Target, a dynein light chain from rosids: MSGGRRRSFCGTHVDLGDVFAINGVKVVSADMPPFMQIHAVDCARKTFDSMEKFTSKTLALTLKKEFDGVYGPAWHCIVGTSFGSFVTHSVGGFLYFSMDQKLYILLFKTTVQKAD

Starting nanobody: QVQLAESGGGLVQPGGSLRLSCSASGGTDDIYYFGWYRQAPGKQRELVASIILIGGGRTNYADSVKGRFTISRDNVEKRVYLEMNNLKPEDTAVYYCNALDRDRAYWGQGTQVTVSS

The two are predicted to dock like this:
Amino acid sequence: MSGGRRRSFCGTHVDLGDVFAINGVKVVSADMPPFMQIHAVDCARKTFDSMEKFTSKTLALTLKKEFDGVYGPAWHCIVGTSFGSFVTHSVGGFLYFSMDQKLYILLFKTTVQKAD
Amino acid sequence: QVQLAESGGGLVQPGGSLRLSCSASGGTDDIYYFGWYRQAPGKQRELVASIILIGGGRTNYADSVKGRFTISRDNVEKRVYLEMNNLKPEDTAVYYCNALDRDRAYWGQGTQVTVSS
């Protein structure tokens, strides 16, 4: 039985794929509100384009710090061309995407407990 | 509910300039994104410029318009602009303003831009 509810998704909402494509991005997997996904993708694109010499460490650190600052800790970010991963993450705090068809970015949130 | 109204389209010669305006009214406090889209006859709609309001108002452009188009925002008047310079025949399209809040997408009715000698 075909689902009719997918038409409401197309008829009144922006296709997030267009926003990702203008940034050279394809989202592979997400558990994250659309506005946060767009924020992450934009931050990654701007950070990458601003580097004179690319390092995955700088991109990962920049994304992690931006998200910690705006949304609160604790965010983690992994950047690479090939890696396996399996993580446990907070609800609404997971995004895995590619940029420029070769760079993969994993961004996720966990609960942090610290002894003060 | 947010309402969007575009203006500034028209007929212009190649190499010319236009400035599109999009006014936003209604409950605009939760808007986090504006985009300018265009659709030429027989083609799919494409995003040409965007501004993300999270983290300081970052802009982005399609490769086909980089260096020629500029998106900007006036926070006081709740307006978004698309300044289009060095226009080419392939820029001919209906241009749409788009806004996102956390719940919904909003679209204007579109404004025609025609670049022809």

The site is mostly helical, with target residues V19, I22 and N23 on one stretch and F35, I38, H39 and D42 on another, plus V14 in a loop. The starting binder covers the first stretch largely with its framework and the second largely with CDR1 and CDR2, while CDR3 reaches V14 and F35.

All structures and binding changes here are computed predictions, not measurements. Numbering runs sequentially along each chain rather than by an antibody scheme. Each trial makes substitutions in the parent sequence, the best binder design so far.

## Trial 1: positions 58 and 105

R to Y at position 58 in CDR2, with A to S at position 105 in CDR3, raises predicted affinity sharply. R58 forms a salt bridge with target D42, whereas Y58 lies against H39, D42, C43 and K46 and hydrogen bonds to E66. A broad ring with a polar tip plausibly suits this partly charged surface. S105 exchanges packing at target H13 and V14 for a backbone hydrogen bond with T12, and the pose shifts. Both substitutions carry forward, their separate contributions unknown.

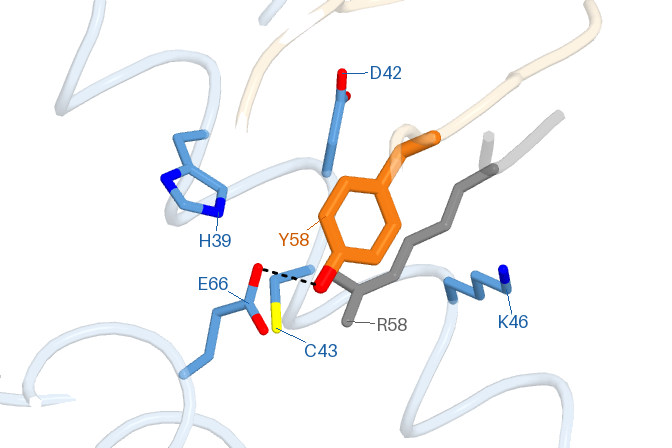
R to Y at position 58 beside target H39, D42, C43, K46 and E66, with the old side chain gray, the new one orange and target residues blue. In every panel, a dashed line is a polar contact in that particular model; only those that persist from model to model count as bonds in the text.

## Trial 2: position 101

With D to S at position 101 in CDR3, the design ranks higher and becomes the parent sequence. D101 only grazes target V14 and S101 has no lasting contact, so the contacts do not explain the gain.

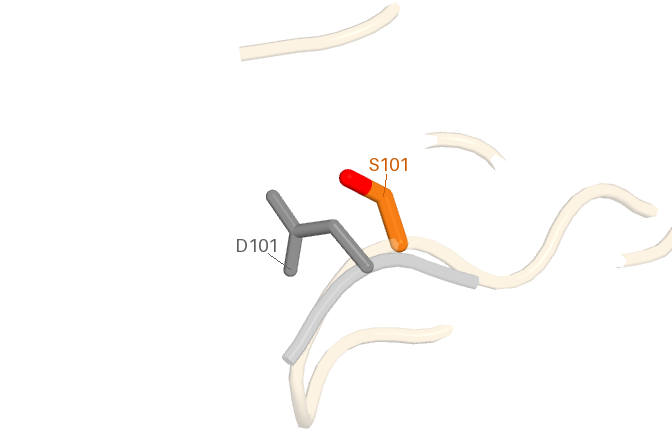
D to S at position 101, with no target residue near enough to draw.

## Trial 3: positions 55 and 103

G to Y at position 55 in CDR2 and D to V at position 103 in CDR3 give a much poorer predicted binder. Y55 settles against target D42, C43, K46 and E66, where it may compete with binder Y58. V103 loses the backbone hydrogen bond that D103 makes with target V14, and the pose shifts. Either substitution could be responsible, and neither is kept.

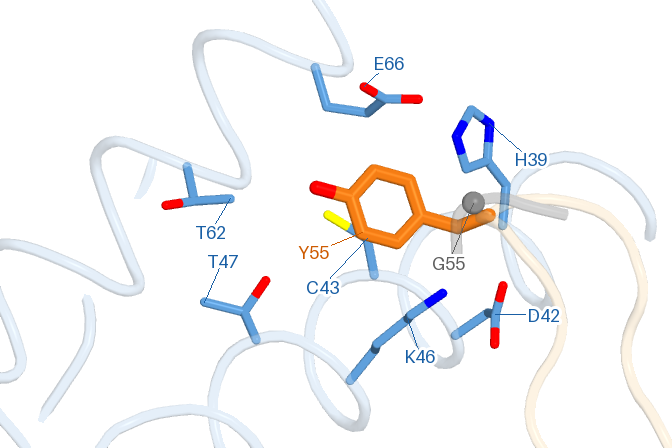
G to Y at position 55 near target D42, C43, K46 and E66, with the old binder overlaid on the new pose.

## Trial 4: positions 100, 104 and 105

CDR3 takes L to R at position 100, R to F at position 104 and S to E at position 105, and predicted affinity falls steeply. R100 gains a salt bridge with target D18 and a hydrogen bond to the D15 backbone, but gives up leucine's packing against V14. F104 only brushes the target loop, and E105 retains the backbone bond to T12. The new polar contacts may be a poor exchange for nonpolar cover of V14. The parent sequence stands.

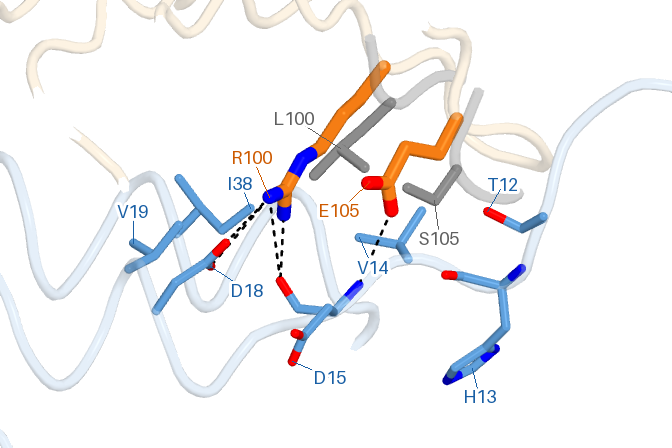
L to R at position 100 and S to E at position 105, near target T12, V14, D15 and D18.

## Trial 5: position 32

Y to W at position 32 in CDR1 ranks far lower and is dropped. Tyrosine rests on target F35, while tryptophan also reaches P34 and I38. Binder Y33 loses its own contact with I38, suggesting that the larger ring crowds its neighbor.

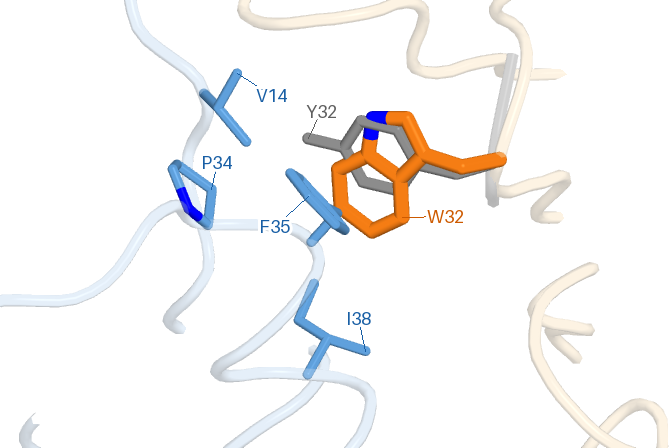
Y to W at position 32, beside target P34, F35 and I38.

## Trial 6: position 52

After I to W at position 52 in CDR2, the design is expected to be a much weaker binder. I52 fits against target I38, H39 and D42. The variant has no reliable pose to interpret, though tryptophan may simply be too large here. Isoleucine stays.

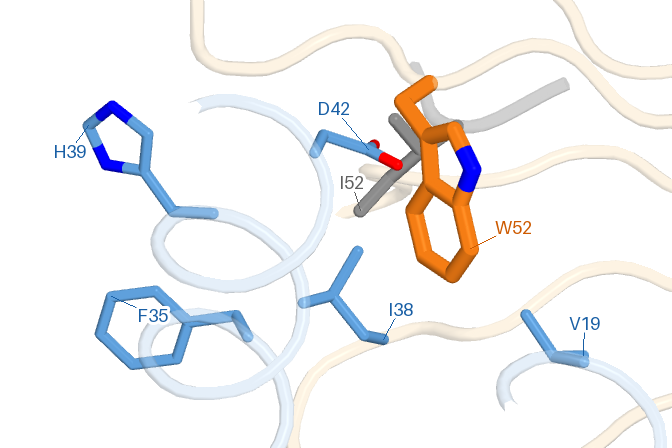
I to W at position 52, with target I38, H39 and D42.

## Trial 7: positions 32, 54 and 104

Y to K at position 32, I to V at position 54 and R to N at position 104, one in each CDR, together raise predicted affinity. K32 preserves the contact with target F35, and V54 those with F35 and H39, while N104 leaves target G11. The pose shifts, bringing binder I52 onto F35 and adding backbone hydrogen bonds from binder L47 to target D18 and binder T59 to target K46. Smaller side chains may let the binder seat better, though none can be credited alone. All three carry forward.

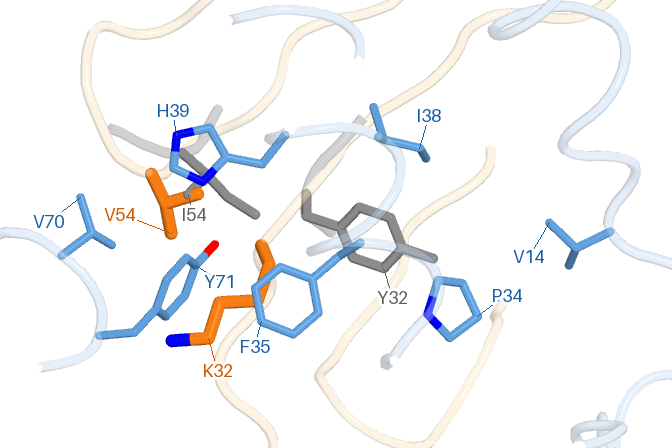
Y to K at position 32 and I to V at position 54, around target F35, I38 and H39.

## Trial 8: position 104

N to T at position 104 lowers predicted affinity. Unlike asparagine, threonine lies against target G11, but the pose shifts and binder L47 loses its backbone bond to target D18. Engaging G11 may come at the expense of the fit elsewhere. N104 remains.

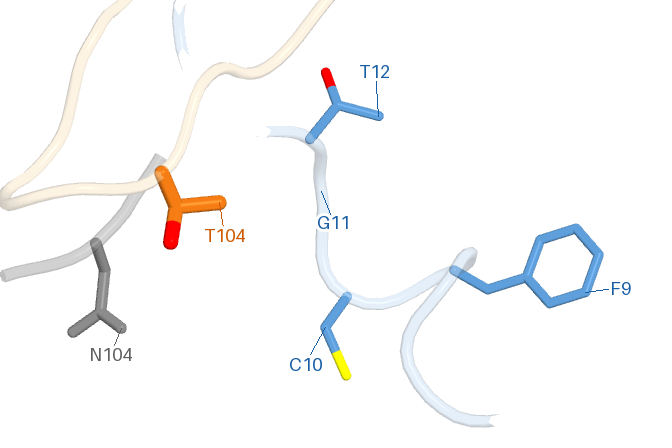
N to T at position 104, near target F9, C10, G11 and T12.

## Trial 9: position 56

G to H at position 56 in CDR2 leaves predicted affinity about the same. Glycine scarcely reaches target E66, and histidine hydrogen bonds to it, perhaps gaining little over the water it replaces. The substitution is not adopted.

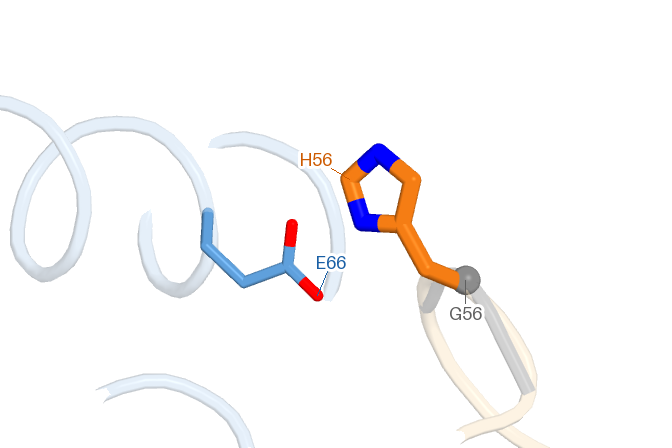
G to H at position 56, beside target E66.

## Trial 10: positions 58 and 106

Combining Y to R at position 58 with Y to F at position 106 in CDR3 makes a far poorer predicted binder. R58 forms salt bridges with target D42 and E66 but lacks the ring's packing against H39 and K46. Position 106 has no steady contact in either form, so losing Y58 is the likelier cause. Both substitutions are discarded.

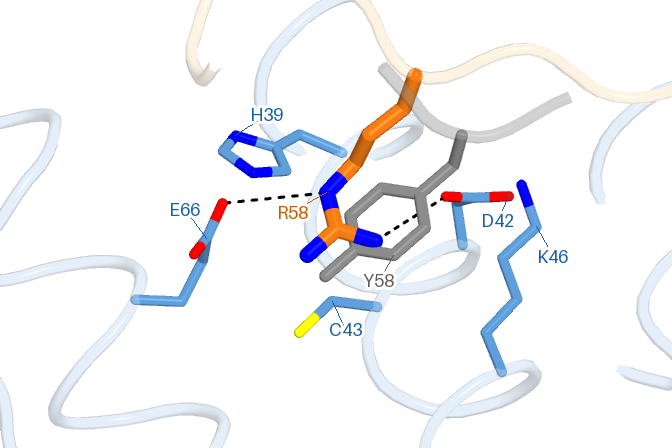
Y to R at position 58, among target H39, D42, C43, K46 and E66.

## Trial 11: position 28

The design with T to A at position 28 in CDR1 ranks about level with the parent sequence, which is retained. Neither residue holds a target contact, and a new contact between binder L100 and target P34 brings no evident benefit.

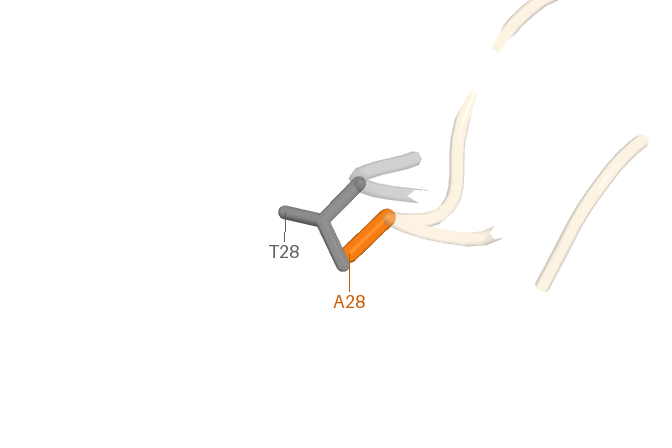
T to A at position 28, with no target residue close enough to show.

## Trial 12: positions 100, 105 and 106

With L to I at position 100, S to L at position 105 and Y to P at position 106, predicted affinity falls. I100 keeps target V14 and F35 and adds L16 and P34, while L105 and P106 make no lasting contact. The binder adopts a different pose, possibly because proline constrains the CDR3 backbone. None is kept.

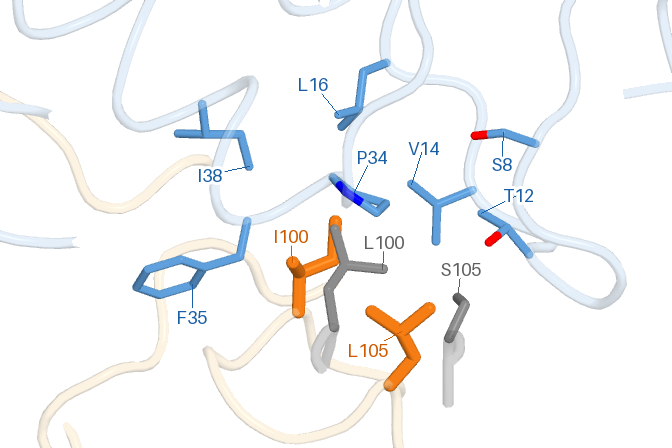
L to I at position 100 and S to L at position 105, with target V14, L16, P34 and F35.

## Trial 13: position 34

F to M at position 34 in CDR1 has little effect on predicted affinity and is not carried forward. Neither side chain engages the target steadily. Contacts rearrange elsewhere, and binder Y58 loses its hydrogen bond to target E66, hinting that this bond is dispensable.

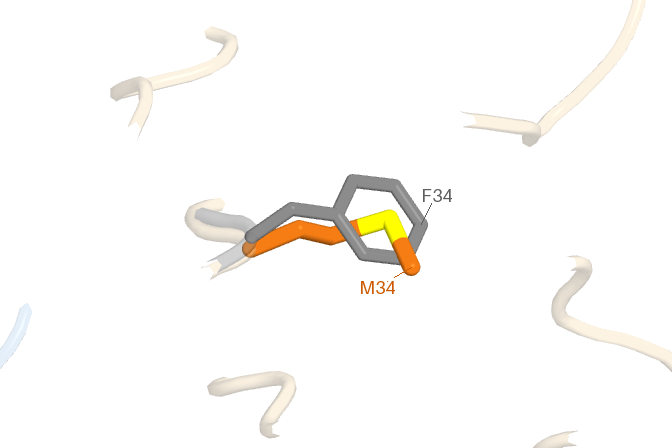
F to M at position 34, with no target residue within drawing range.

## Trial 14: positions 33, 54 and 104

Y to W at position 33 in CDR1, V to S at position 54 and N to I at position 104 yield a design that ranks much lower. W33 spreads from target I38 to V19 and F35, and I104 meets G11. S54 gives up most of valine's contact with F35 and H39, and the shifted pose lacks the bond from binder L47 to target D18. Lost nonpolar packing and added bulk could both contribute. The parent sequence is unchanged.

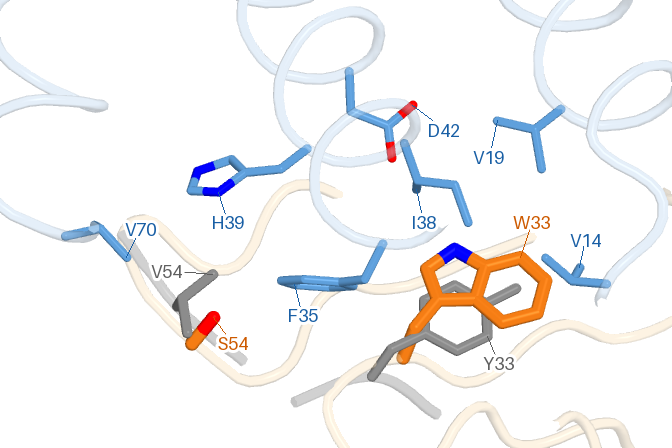
Y to W at position 33 and V to S at position 54, near target V19, F35, I38 and H39.

## Trial 15: positions 58 and 100

Y to S at position 58 and L to N at position 100 are expected to make a much weaker binder. S58 hydrogen bonds to target D42 and K46 in place of the ring's broad packing. N100 loses target F35 and only skims V14, and the pose shifts. Small polar residues apparently cover too little surface, and neither is retained.

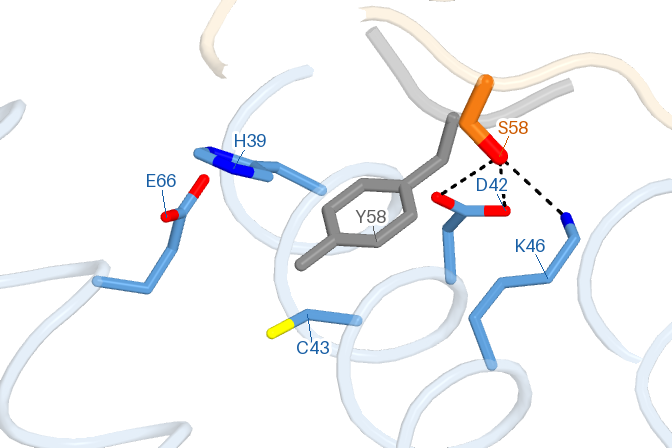
Y to S at position 58, facing target H39, D42, C43, K46 and E66.

## Trial 16: position 56

After G to R at position 56, predicted affinity holds roughly steady. Arginine adds a salt bridge with target E66 and a hydrogen bond to T47. As with histidine, polar contacts from this position seem to add little, and glycine stays.

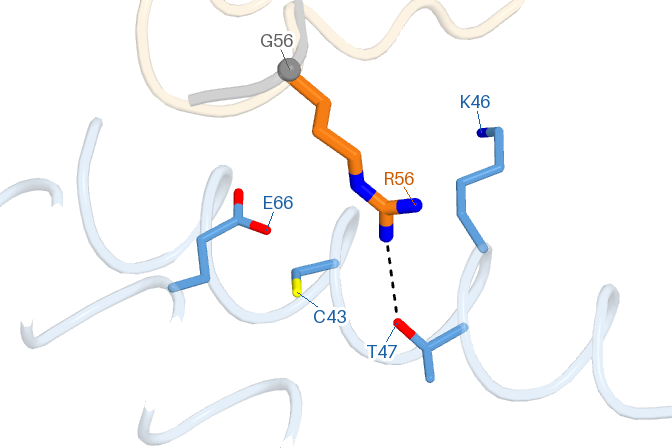
G to R at position 56, near target T47 and E66.

## Trial 17: positions 55 and 58

G to L at position 55 with Y to H at position 58 ranks far lower. L55 rests on target V70, which glycine only grazes. H58 contacts target K46 and hydrogen bonds to D42, but loses H39, C43 and E66. The smaller ring, the loss of glycine's flexibility or both may be responsible. Neither substitution is kept.

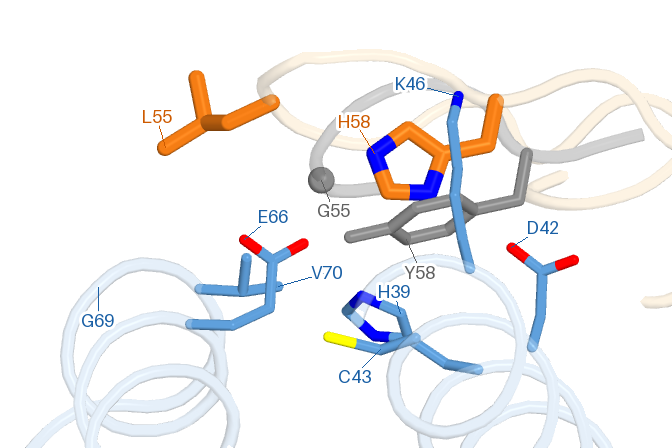
G to L at position 55 and Y to H at position 58, with target D42, K46, E66 and V70.

## The resulting design

The best design combines trials 1, 2 and 7 and ranks far higher than the start: QVQLAESGGGLVQPGGSLRLSCSASGGTDDIKYFGWYRQAPGKQRELVASIILVGGGYTNYADSVKGRFTISRDNVEKRVYLEMNNLKPEDTAVYYCNALSRDNSYWGQGTQVTVSS

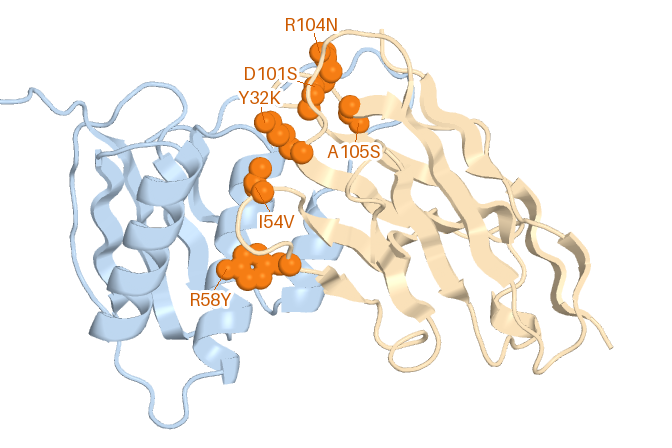
The final complex, with the target pale blue, the binder pale orange and side chains that differ from the start as orange spheres.

The predictions favor tyrosine at binder position 58, spanning target H39, D42, C43 and K46. Designs with arginine, serine or histidine there all rank far lower, although each comparison includes another substitution. They also favor moderately sized nonpolar residues: I52 and V54 against target F35 and H39, and L100 against V14 and F35.

Around these, the confidently modelled interface places binder K32 and R102 on target F35 and binder Y33 on I38. Framework L47 and N60 hold the target helix from D18 to N23, and binder T59 makes a backbone hydrogen bond to target K46. Serine at 101 and asparagine at 104 are preferred despite having no steady contact.

The predictions argue against tryptophan at 32 or 52 and, less directly, against bulk at 55 or polar residues at 54 and 100. Extra hydrogen bonds and salt bridges do not reliably raise predicted affinity on this target, and designs that trade packing for them rank lower.